# Notebook: a nanobody against a *Nonlabens* acetyltransferase

A methionine with a proline just before it and another three residues after it is the most distinctive feature of the site examined here. Its side chain is long, flexible and greasy, and the neighboring helices carry mostly polar side chains, glutamines and asparagines among them. A binder there has to satisfy both characters.

The target was an acetyltransferase from *Nonlabens*, possibly one domain of a longer protein. The binder was a nanobody, a single antibody domain that makes contact mainly through three loops, CDR1, CDR2 and CDR3. Every structure and every outcome below was computed by a structure prediction model; no assay measured any of them.

Target sequence: MKRKDLEQQYKELGNQLPMQYPDLNFKNHCYWRIALDQAVGDQWNRHISSPAYKNLSDQQLEDVVSHLKSYQQDEKLLDQHNRDSLKWRGKL

Starting nanobody: EVQLQASGGGLVQAGGSLRLSCAASRSDISDNNLGWYRQAPGKQRELVASITSSGFKFYPDSVKGRFAISRDNAENTVYLQMNSLKPEDTAVYYCNTLDTSNNDFWGQGTQVTVSS

A model of the two together, with the target as the first chain:
């Protein structure tokens, strides 16, 4: 898969997901944070320069896109990954 | 602030088709992400189609291949084409942008009833 196609999917998925779960009141950047943190296993900002989608390895970007796709169909997974993200950030 | 009105519902036999309209007023919707949602009695509201301002479309598995969302910026309207309708598609259908900072303004919706 070309890098540019993955970057496009990353952007489109983050912009669609708020519509999937309107009652959560999460913005696009919330979904990107959750997926990025999961792909890194920590606060992504500690390891990856901004903007993340330009600075991830190809494999990391594939993992992020895969997580975002899973969230479209699996709210429990989204909730678990959000809890992981908050834990890594000291907010649990 | 954009105002949205869903219309086009009605009674249809299973296997039939309907086209729903989401007409916008007060402002141009070309920059908005729009979603079609439905709610049957006793069930939670669910997304059945969305289109982003860039044209990216999403459908859940329950309607994929049967429903199609489209945007007509000249008419300031978003459409939901529903084909191969089933009784389980019976619900009130709503359109919403969600751009208004978490306000809950689902409106009246439009009733779709699919008979067997």
């Amino acid at each position: 898969m070309k890098r540019k196609d993955l970057e496009q999917q990353y952007k489109e998925l983050g912009n669609q997901l708020p519509m999937q779960y309107p009652d959560l009141n999460f913005k696009n950047h919330c979904y990107w944070r959750i997926a990025l943190d999961q792909a890194v296993g920590d606060q992504w900002n500690r390891h990856i320069s901004s903007p993340a989608y330009k600075n991830l390895s190809d494999q990391q970007l594939e993992d992020v896109v895969s997580h975002l796709k899973s969230y479209q169909q699996d709210e429990k997974l989204l909730d678990q990954h959000n809890r992981d993200s908050l834990k890594w950030r000291g907010k649990l | 602030e954009v105002q949205l009105q869903a219309s086009g519902g009605g009674l249809v036999q299973a296997g039939g088709s309907l086209r729903l309209s989401c007409a916008a007023s007060r402002s141009d919707i070309s920059d908005n992400n729009l979603g079609w949602y439905r709610q049957a009695p006793g069930k939670q509201r669910e997304l059945v189609a969305s289109i982003t301002s860039s044209g990216f479309k999403f459908y859940p598995d329950s309607v994929k291949g049967r429903f199609a969302i489209s945007r007509d910026n000249a008419e300031n309207t978003v459409y939901l084409q529903m084909n191969s309708l089933k009784p389980e598609d019976t619900a009130v259908y709503y359109c919403n942008t969600l751009d208004t900072s978490n306000n809950d303004f689902w409106g009246q919706g439009t009733q779709v009833t699919v008979s067997s």

Residues are numbered sequentially along each chain, not by an antibody scheme. Each mutant was compared with the parent, meaning the best design up to that point. The model could not place the starting nanobody on the target with any assurance, so the first parent came without a trustworthy list of contacts.

## 1. N33→V, F56→K, L98→I

For the N33→V, F56→K, L98→I mutant, binding to the target probably deteriorated, and the parent stayed in place. The mutations fell in CDR1, CDR2 and CDR3 respectively. They replaced a polar side chain with a greasy one, an aromatic ring with a positive charge, and leucine with its branched isomer. Neither parent nor mutant was placed reliably, so no contact explained the result, and three simultaneous mutations left the blame unassigned.

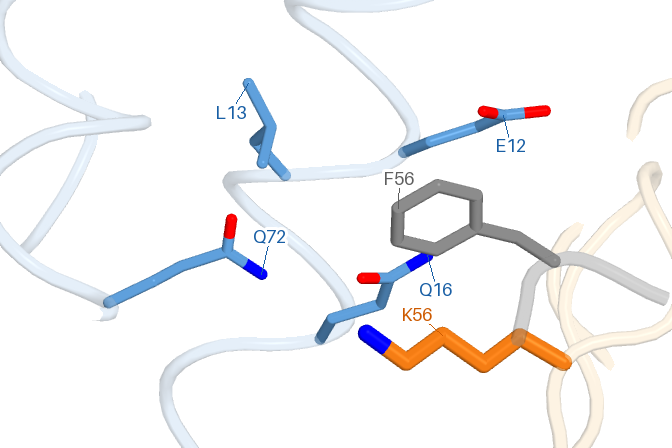
Close-up of F56→K, with the old side chain in gray, the new one in orange and target residues E12, L13, Q16 and Q72 in blue. Throughout, dashed lines are the polar contacts of just the one model drawn; a bond that most other predictions lack is treated as absent in the text.

## 2. L34→I, F56→D, L98→D

The L34→I, F56→D, L98→D mutant showed poorer predicted binding, and the parent was kept. L34 in CDR1 changed only in shape, while F56 in CDR2 and L98 in CDR3 each gave up a greasy side chain for a negative charge. Placement was again unreliable on both sides of the comparison. Two new acids could well have weakened a greasy binding surface, but that was an inference from chemistry alone, with no contacts to support it.

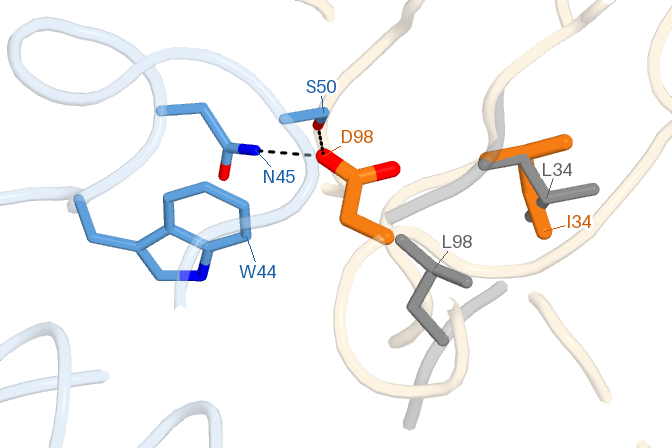
Close-up of L98→D and L34→I, the old binder laid onto the new pose, with target residues W44, N45 and S50.

## 3. T97→Y

The T97→Y mutation was predicted to hurt binding, so the parent remained. This was a single mutation in CDR3, from a small polar side chain to a large aromatic one. The effect therefore belonged to position 97, but its cause stayed hidden: the model settled on no dependable arrangement before or after the change.

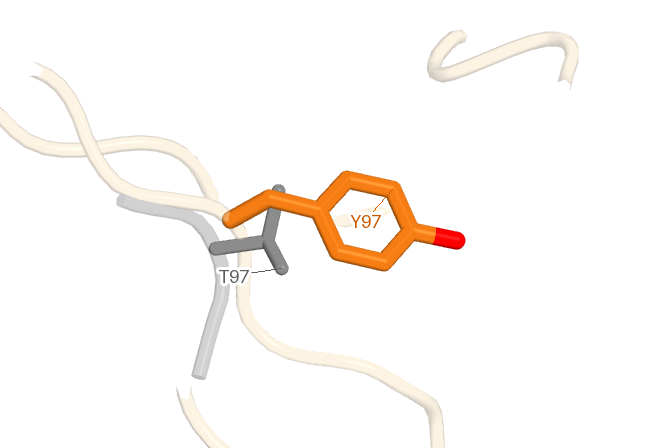
Close-up of T97→Y, the old binder laid onto the new pose, with no target residue close enough to be drawn.

## 4. L34→R

According to the prediction, the L34→R mutant bound the target better than the parent, and it became the new parent. The mutation put a long, positively charged side chain into CDR1 in place of leucine. With it, the nanobody could be placed on the target, and R34 lightly touched the target's M19. So slight a contact, between a charge and a greasy side chain, did not explain the gain.

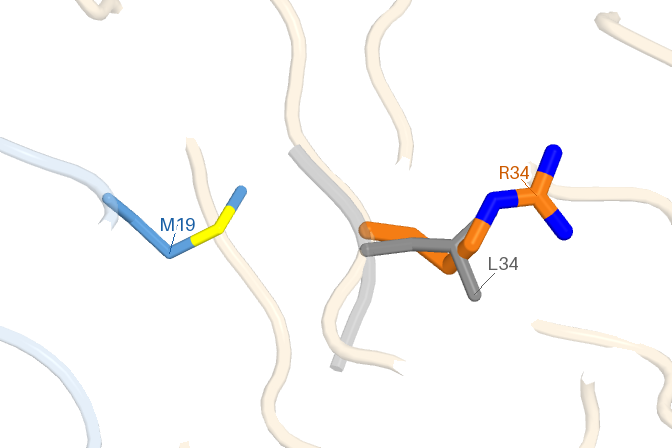
Close-up of L34→R, with target residue M19.

## 5. D31→T, N102→H

For the D31→T, N102→H mutant, binding to the target probably deteriorated sharply, and the parent was retained. In the parent, D31 in CDR1 had no steady contact with the target. N102 in CDR3 did more: its side chain hydrogen-bonded to the backbone of the target's F26 and lay against K27. In the mutant, reliable placement was lost, and those contacts with it. Losing the N102 hydrogen bond may have contributed, though the paired mutation at D31 kept that from being isolated.

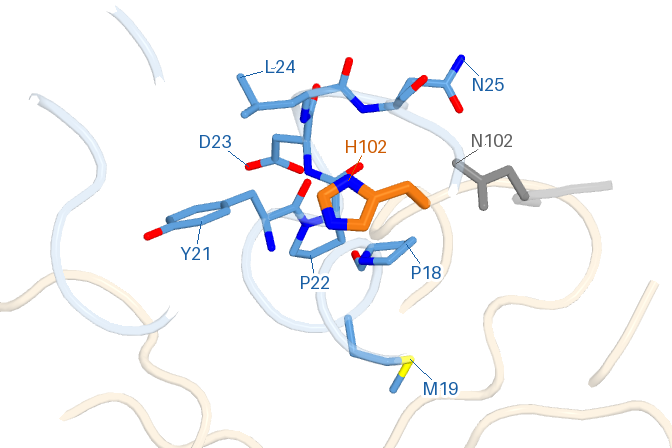
Close-up of N102→H, the mutant laid onto the earlier design's pose, with target residues P18, M19, Y21, P22, D23, L24 and N25.

## 6. F56→R, F58→N

The F56→R, F58→N mutant showed much poorer predicted binding, and the parent carried on. Both phenylalanines sat in CDR2 and both had been in use: F56 against the target's E12 and Q16, F58 against Q16 and Q72. After the mutations, the model no longer placed the binder dependably. Removing two aromatic rings probably cost more contact surface than an arginine and a small asparagine could restore, even with the acidic E12 nearby. Which ring mattered more could not be told from this mutant.

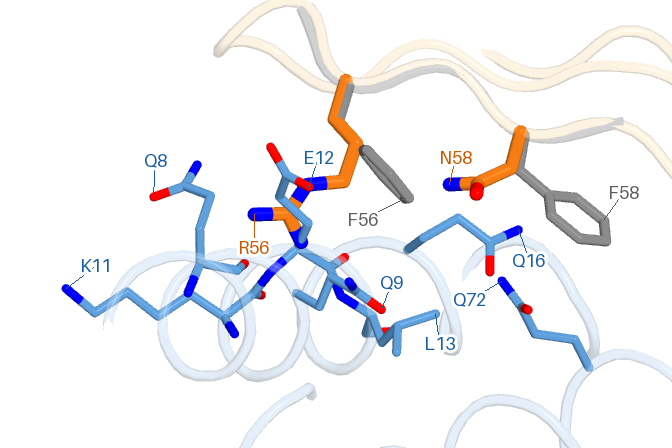
Close-up of F58→N and F56→R, the mutant laid onto the earlier design's pose, with target residues Q8, Q9, K11, E12, L13, Q16 and Q72.

## 7. R34→V, F58→W

The R34→V, F58→W change was predicted to hurt binding badly, and the parent was unchanged. R34 had only brushed the target's M19, while F58 had lain against Q16 and Q72. Valine shortened the first side chain and removed its charge; tryptophan kept the second aromatic but made it bulkier. Confidence in the placement disappeared. The larger ring may have been too big for the space F58 had filled, but the mutation at position 34 was an equally open explanation.

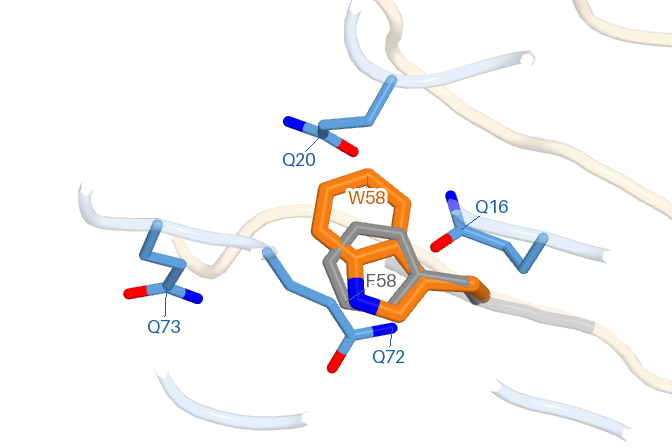
Close-up of F58→W, with target residues Q16, Q20, Q72 and Q73.

## 8. R34→F, S54→G, D104→H

According to the prediction, the R34→F, S54→G, D104→H mutant bound the target far better than the parent, and it became the new parent. F34 touched the target's M19 as lightly as R34 had, and position 54 in CDR2 made no steady contact with either residue. The visible change was in CDR3, where D104 had only skimmed the target's P22 and H104 lay firmly against it. T52 in CDR2, itself unmutated, also came to rest on N15. An aromatic histidine plausibly suits a proline better than an acid does, but the three mutations arrived together and the gain belonged to the set.

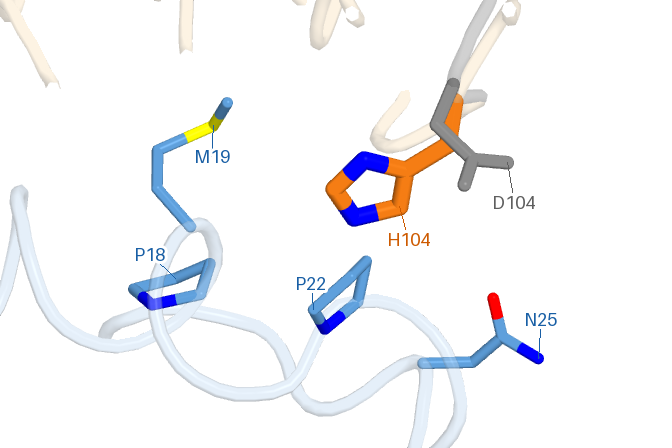
Close-up of D104→H, with target residues P18, M19, P22 and N25.

## 9. F58→L

For the F58→L mutant, binding to the target probably deteriorated severely, and the parent held. This mutation stood alone. F58 had touched the target's Q16 and Q72; L58 kept Q16 and lost Q72. Leucine is greasy too, so greasiness by itself was evidently not enough. The likely reason was that the smaller, non-aromatic side chain covered less of the target.

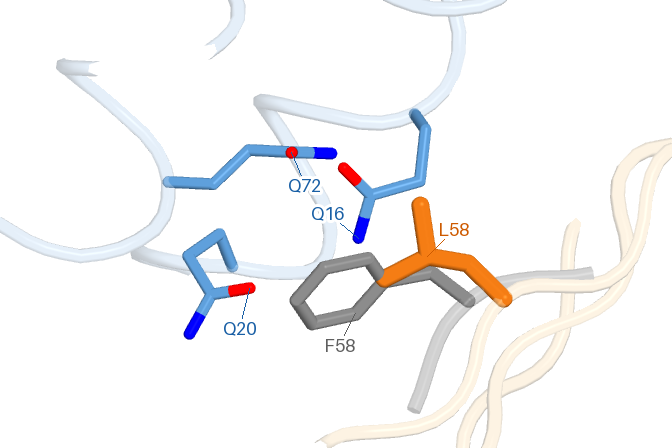
Close-up of F58→L, with target residues Q16, Q20 and Q72.

## 10. F34→L

The F34→L mutant showed essentially unchanged predicted binding, and the parent was kept. Both side chains made only marginal contact with the target's M19, and the framework residue Y37 picked up a contact with that methionine. Since leucine did about as well as phenylalanine, an aromatic ring at position 34 appeared unnecessary in this background.

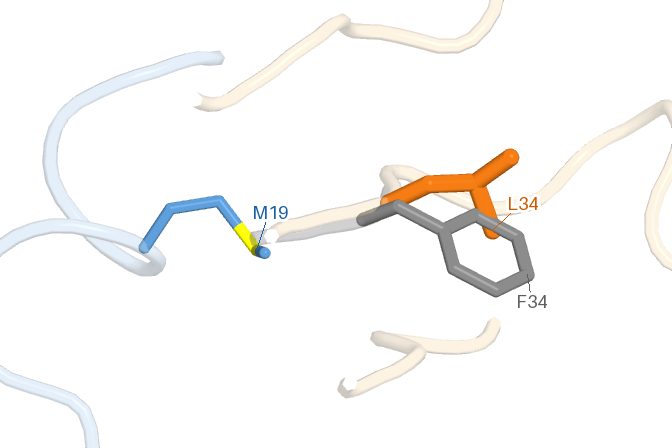
Close-up of F34→L, with target residue M19.

## 11. F34→L, D99→T, N102→H

The F34→L, D99→T, N102→H change was predicted to be about neutral for binding, and the parent stayed. L34 still touched the target's M19 only lightly, and position 99 in CDR3 lacked a steady contact before and after. H102 lay against K27, as N102 had, while H104 gained a contact with M19. The preserved contacts fitted a neutral result. Histidine at position 102 was evidently tolerable in this company, although offsetting effects among the three mutations could not be excluded.

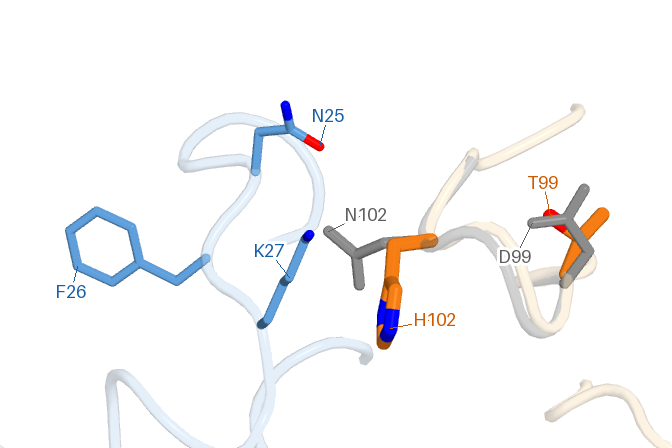
Close-up of N102→H and D99→T, with target residues N25, F26 and K27.

## 12. S50→T, N102→D

According to the prediction, the S50→T, N102→D mutant bound the target worse than the parent, which was kept. In CDR2, S50 had hydrogen-bonded to the target's Q16 and rested on M19, and T50 did both as well. In CDR3, D102 still lay against K27, as N102 had. An acid beside a lysine might have been expected to help, yet the prediction went the other way. The contacts did not explain why.

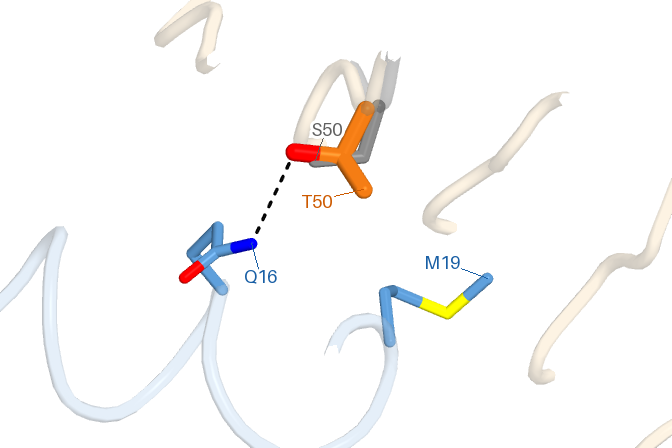
Close-up of S50→T, with target residues Q16 and M19.

## 13. L98→E

For the L98→E mutant, binding to the target probably deteriorated greatly, and the parent remained. L98 in CDR3 had rested on the target's M19. E98 instead hydrogen-bonded to H29 and lay against it, and the whole binder shifted. The move cost N33 its hydrogen bond to the backbone of N15, and T52 its contact with Q16. A negatively charged side chain is a poor match for methionine, which probably drove the shift; the new bond to H29 did not compensate.

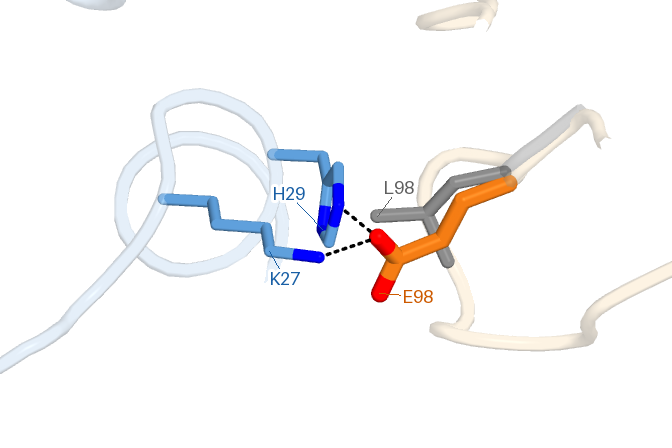
Close-up of L98→E, the old binder laid onto the new pose, with target residues K27 and H29.

## 14. T52→D, F58→I, N102→H

The T52→D, F58→I, N102→H mutant showed far poorer predicted binding, and the parent was retained. T52 had covered the target's N15 and Q16, but D52 only grazed Q16. I58 kept F58's contact with Q16 and lost the one with Q72. H102 held on to K27 and added N28. The losses in CDR2 probably outweighed that small gain in CDR3, though their separate shares were unknown.

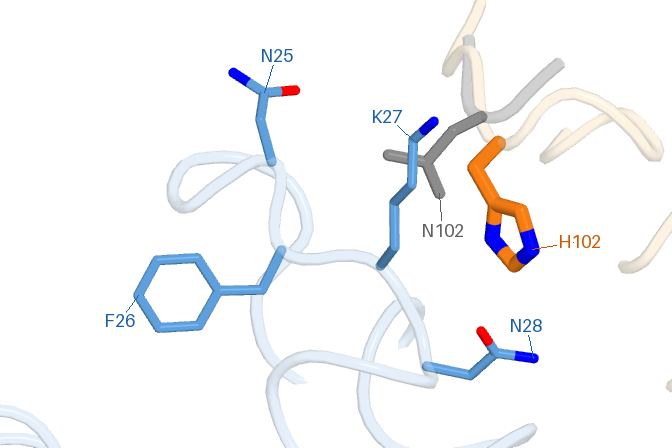
Close-up of N102→H, with target residues N25, F26, K27 and N28.

## 15. N32→D, N33→F, N102→Q

The N32→D, N33→F, N102→Q change was predicted to hurt binding, and the parent was unchanged. Position 32 had no steady contact either way. N33 had hydrogen-bonded to the backbone of the target's N15 and rested on M19; F33 touched only N15. Q102 looked productive, staying on K27 and hydrogen-bonding to N28 through both side chain and backbone of that target residue. H104 also gained contacts with P18 and M19. T52, however, let go of N15 and Q16. The bulky phenylalanine may have disturbed its surroundings, but N32→D was not ruled out.

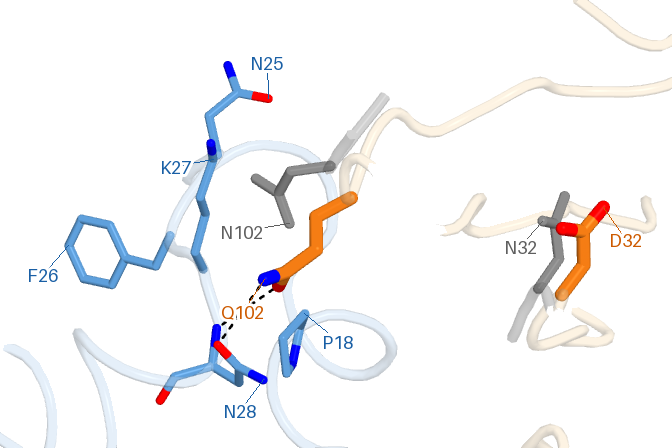
Close-up of N102→Q and N32→D, with target residues P18, N25, F26, K27 and N28.

## 16. N33→V, N102→Q

According to the prediction, the N33→V, N102→Q mutant bound the target better than the parent, and it became the new parent. V33 gave up the hydrogen bond to the backbone of the target's N15 but stayed on M19. Q102 kept K27, reached N28 and hydrogen-bonded to its backbone. Elsewhere, Y37 and L47 came to rest on M19, and T52 hydrogen-bonded to E12. A compact greasy side chain beside methionine and a longer amide near N28 both made chemical sense, but their contributions were not separated.

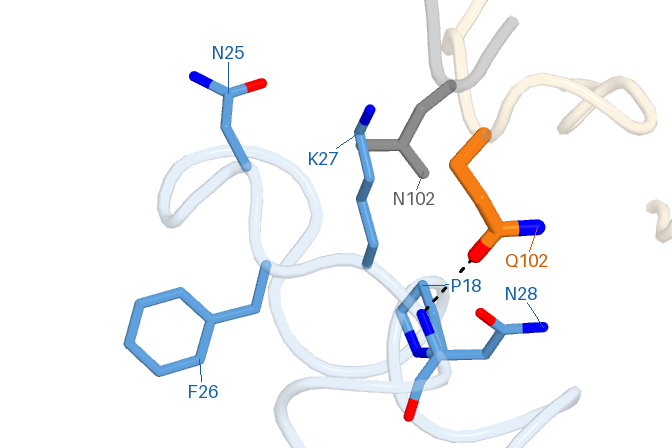
Close-up of N102→Q, with target residues P18, N25, F26, K27 and N28.

## 17. V33→A, G54→M, S101→H

For the V33→A, G54→M, S101→H mutant, binding to the target probably deteriorated, and the parent stayed. A33 still reached the target's M19. G54 had lightly touched E12 and S101 had lightly touched K27; their replacements held no steady contact. Y37 and L47 also left M19, and T52 lost its hydrogen bond to E12. The smaller alanine may have loosened the cluster around the methionine, but any of the three mutations could have been responsible.

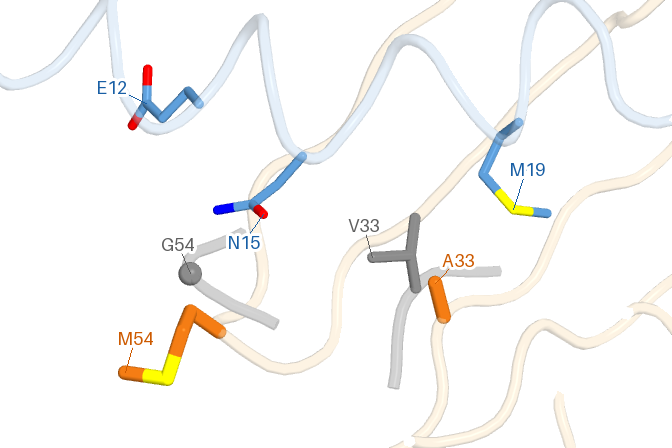
Close-up of V33→A and G54→M, with target residues E12, N15 and M19.

## The final design

The best design was therefore the N33→V, N102→Q mutant, which also carried F34, G54 and H104 from earlier. It was predicted to bind far better than the starting nanobody, with a confidently placed interface.

Final nanobody: EVQLQASGGGLVQAGGSLRLSCAASRSDISDNVFGWYRQAPGKQRELVASITSGGFKFYPDSVKGRFAISRDNAENTVYLQMNSLKPEDTAVYYCNTLDTSQNHFWGQGTQVTVSS

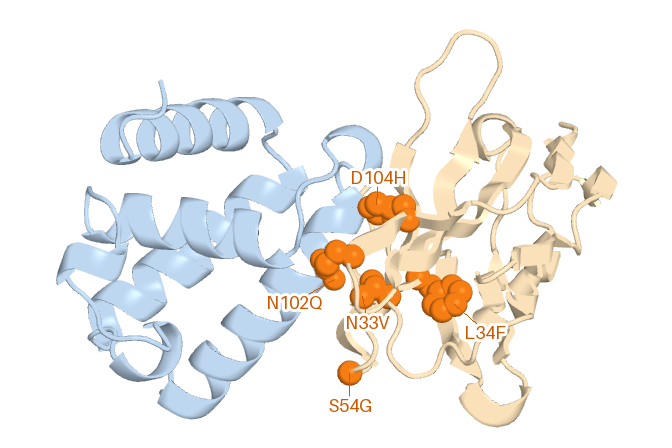
The whole final complex, with the target in pale blue, the binder in pale orange and the side chains that differ from the start as orange spheres.

## What this target wants from a binder

The predictions favor a greasy cluster around the target's M19, built from V33, Y37, L47 and L98 of the binder. Position 98 wants an uncharged, greasy side chain: glutamate alone was strongly unfavorable, and aspartate appeared in a poorer combination. At position 33, valine fared well alongside Q102, while phenylalanine and alanine appeared only in poorer mixed mutants. Position 34 is more forgiving, since leucine matched phenylalanine.

In CDR2, F58 is the clearest requirement. Leucine alone was much worse, and asparagine, tryptophan and isoleucine all occurred in much worse combinations. F56, lying against E12, L13 and Q16, is probably best left aromatic too, although its charged replacements were never tested alone. S50 and T52 supply small polar side chains that hydrogen-bond to Q16 and E12, and an acid at position 52, near E12, looks unwise.

At the edge, the predictions favor glutamine at position 102, where it meets K27 and the backbone of N28, and histidine at position 104, against P18 and P22. Both came with other mutations, so that advice is tentative. R45, never varied, forms a predicted salt bridge with D23 and is worth keeping.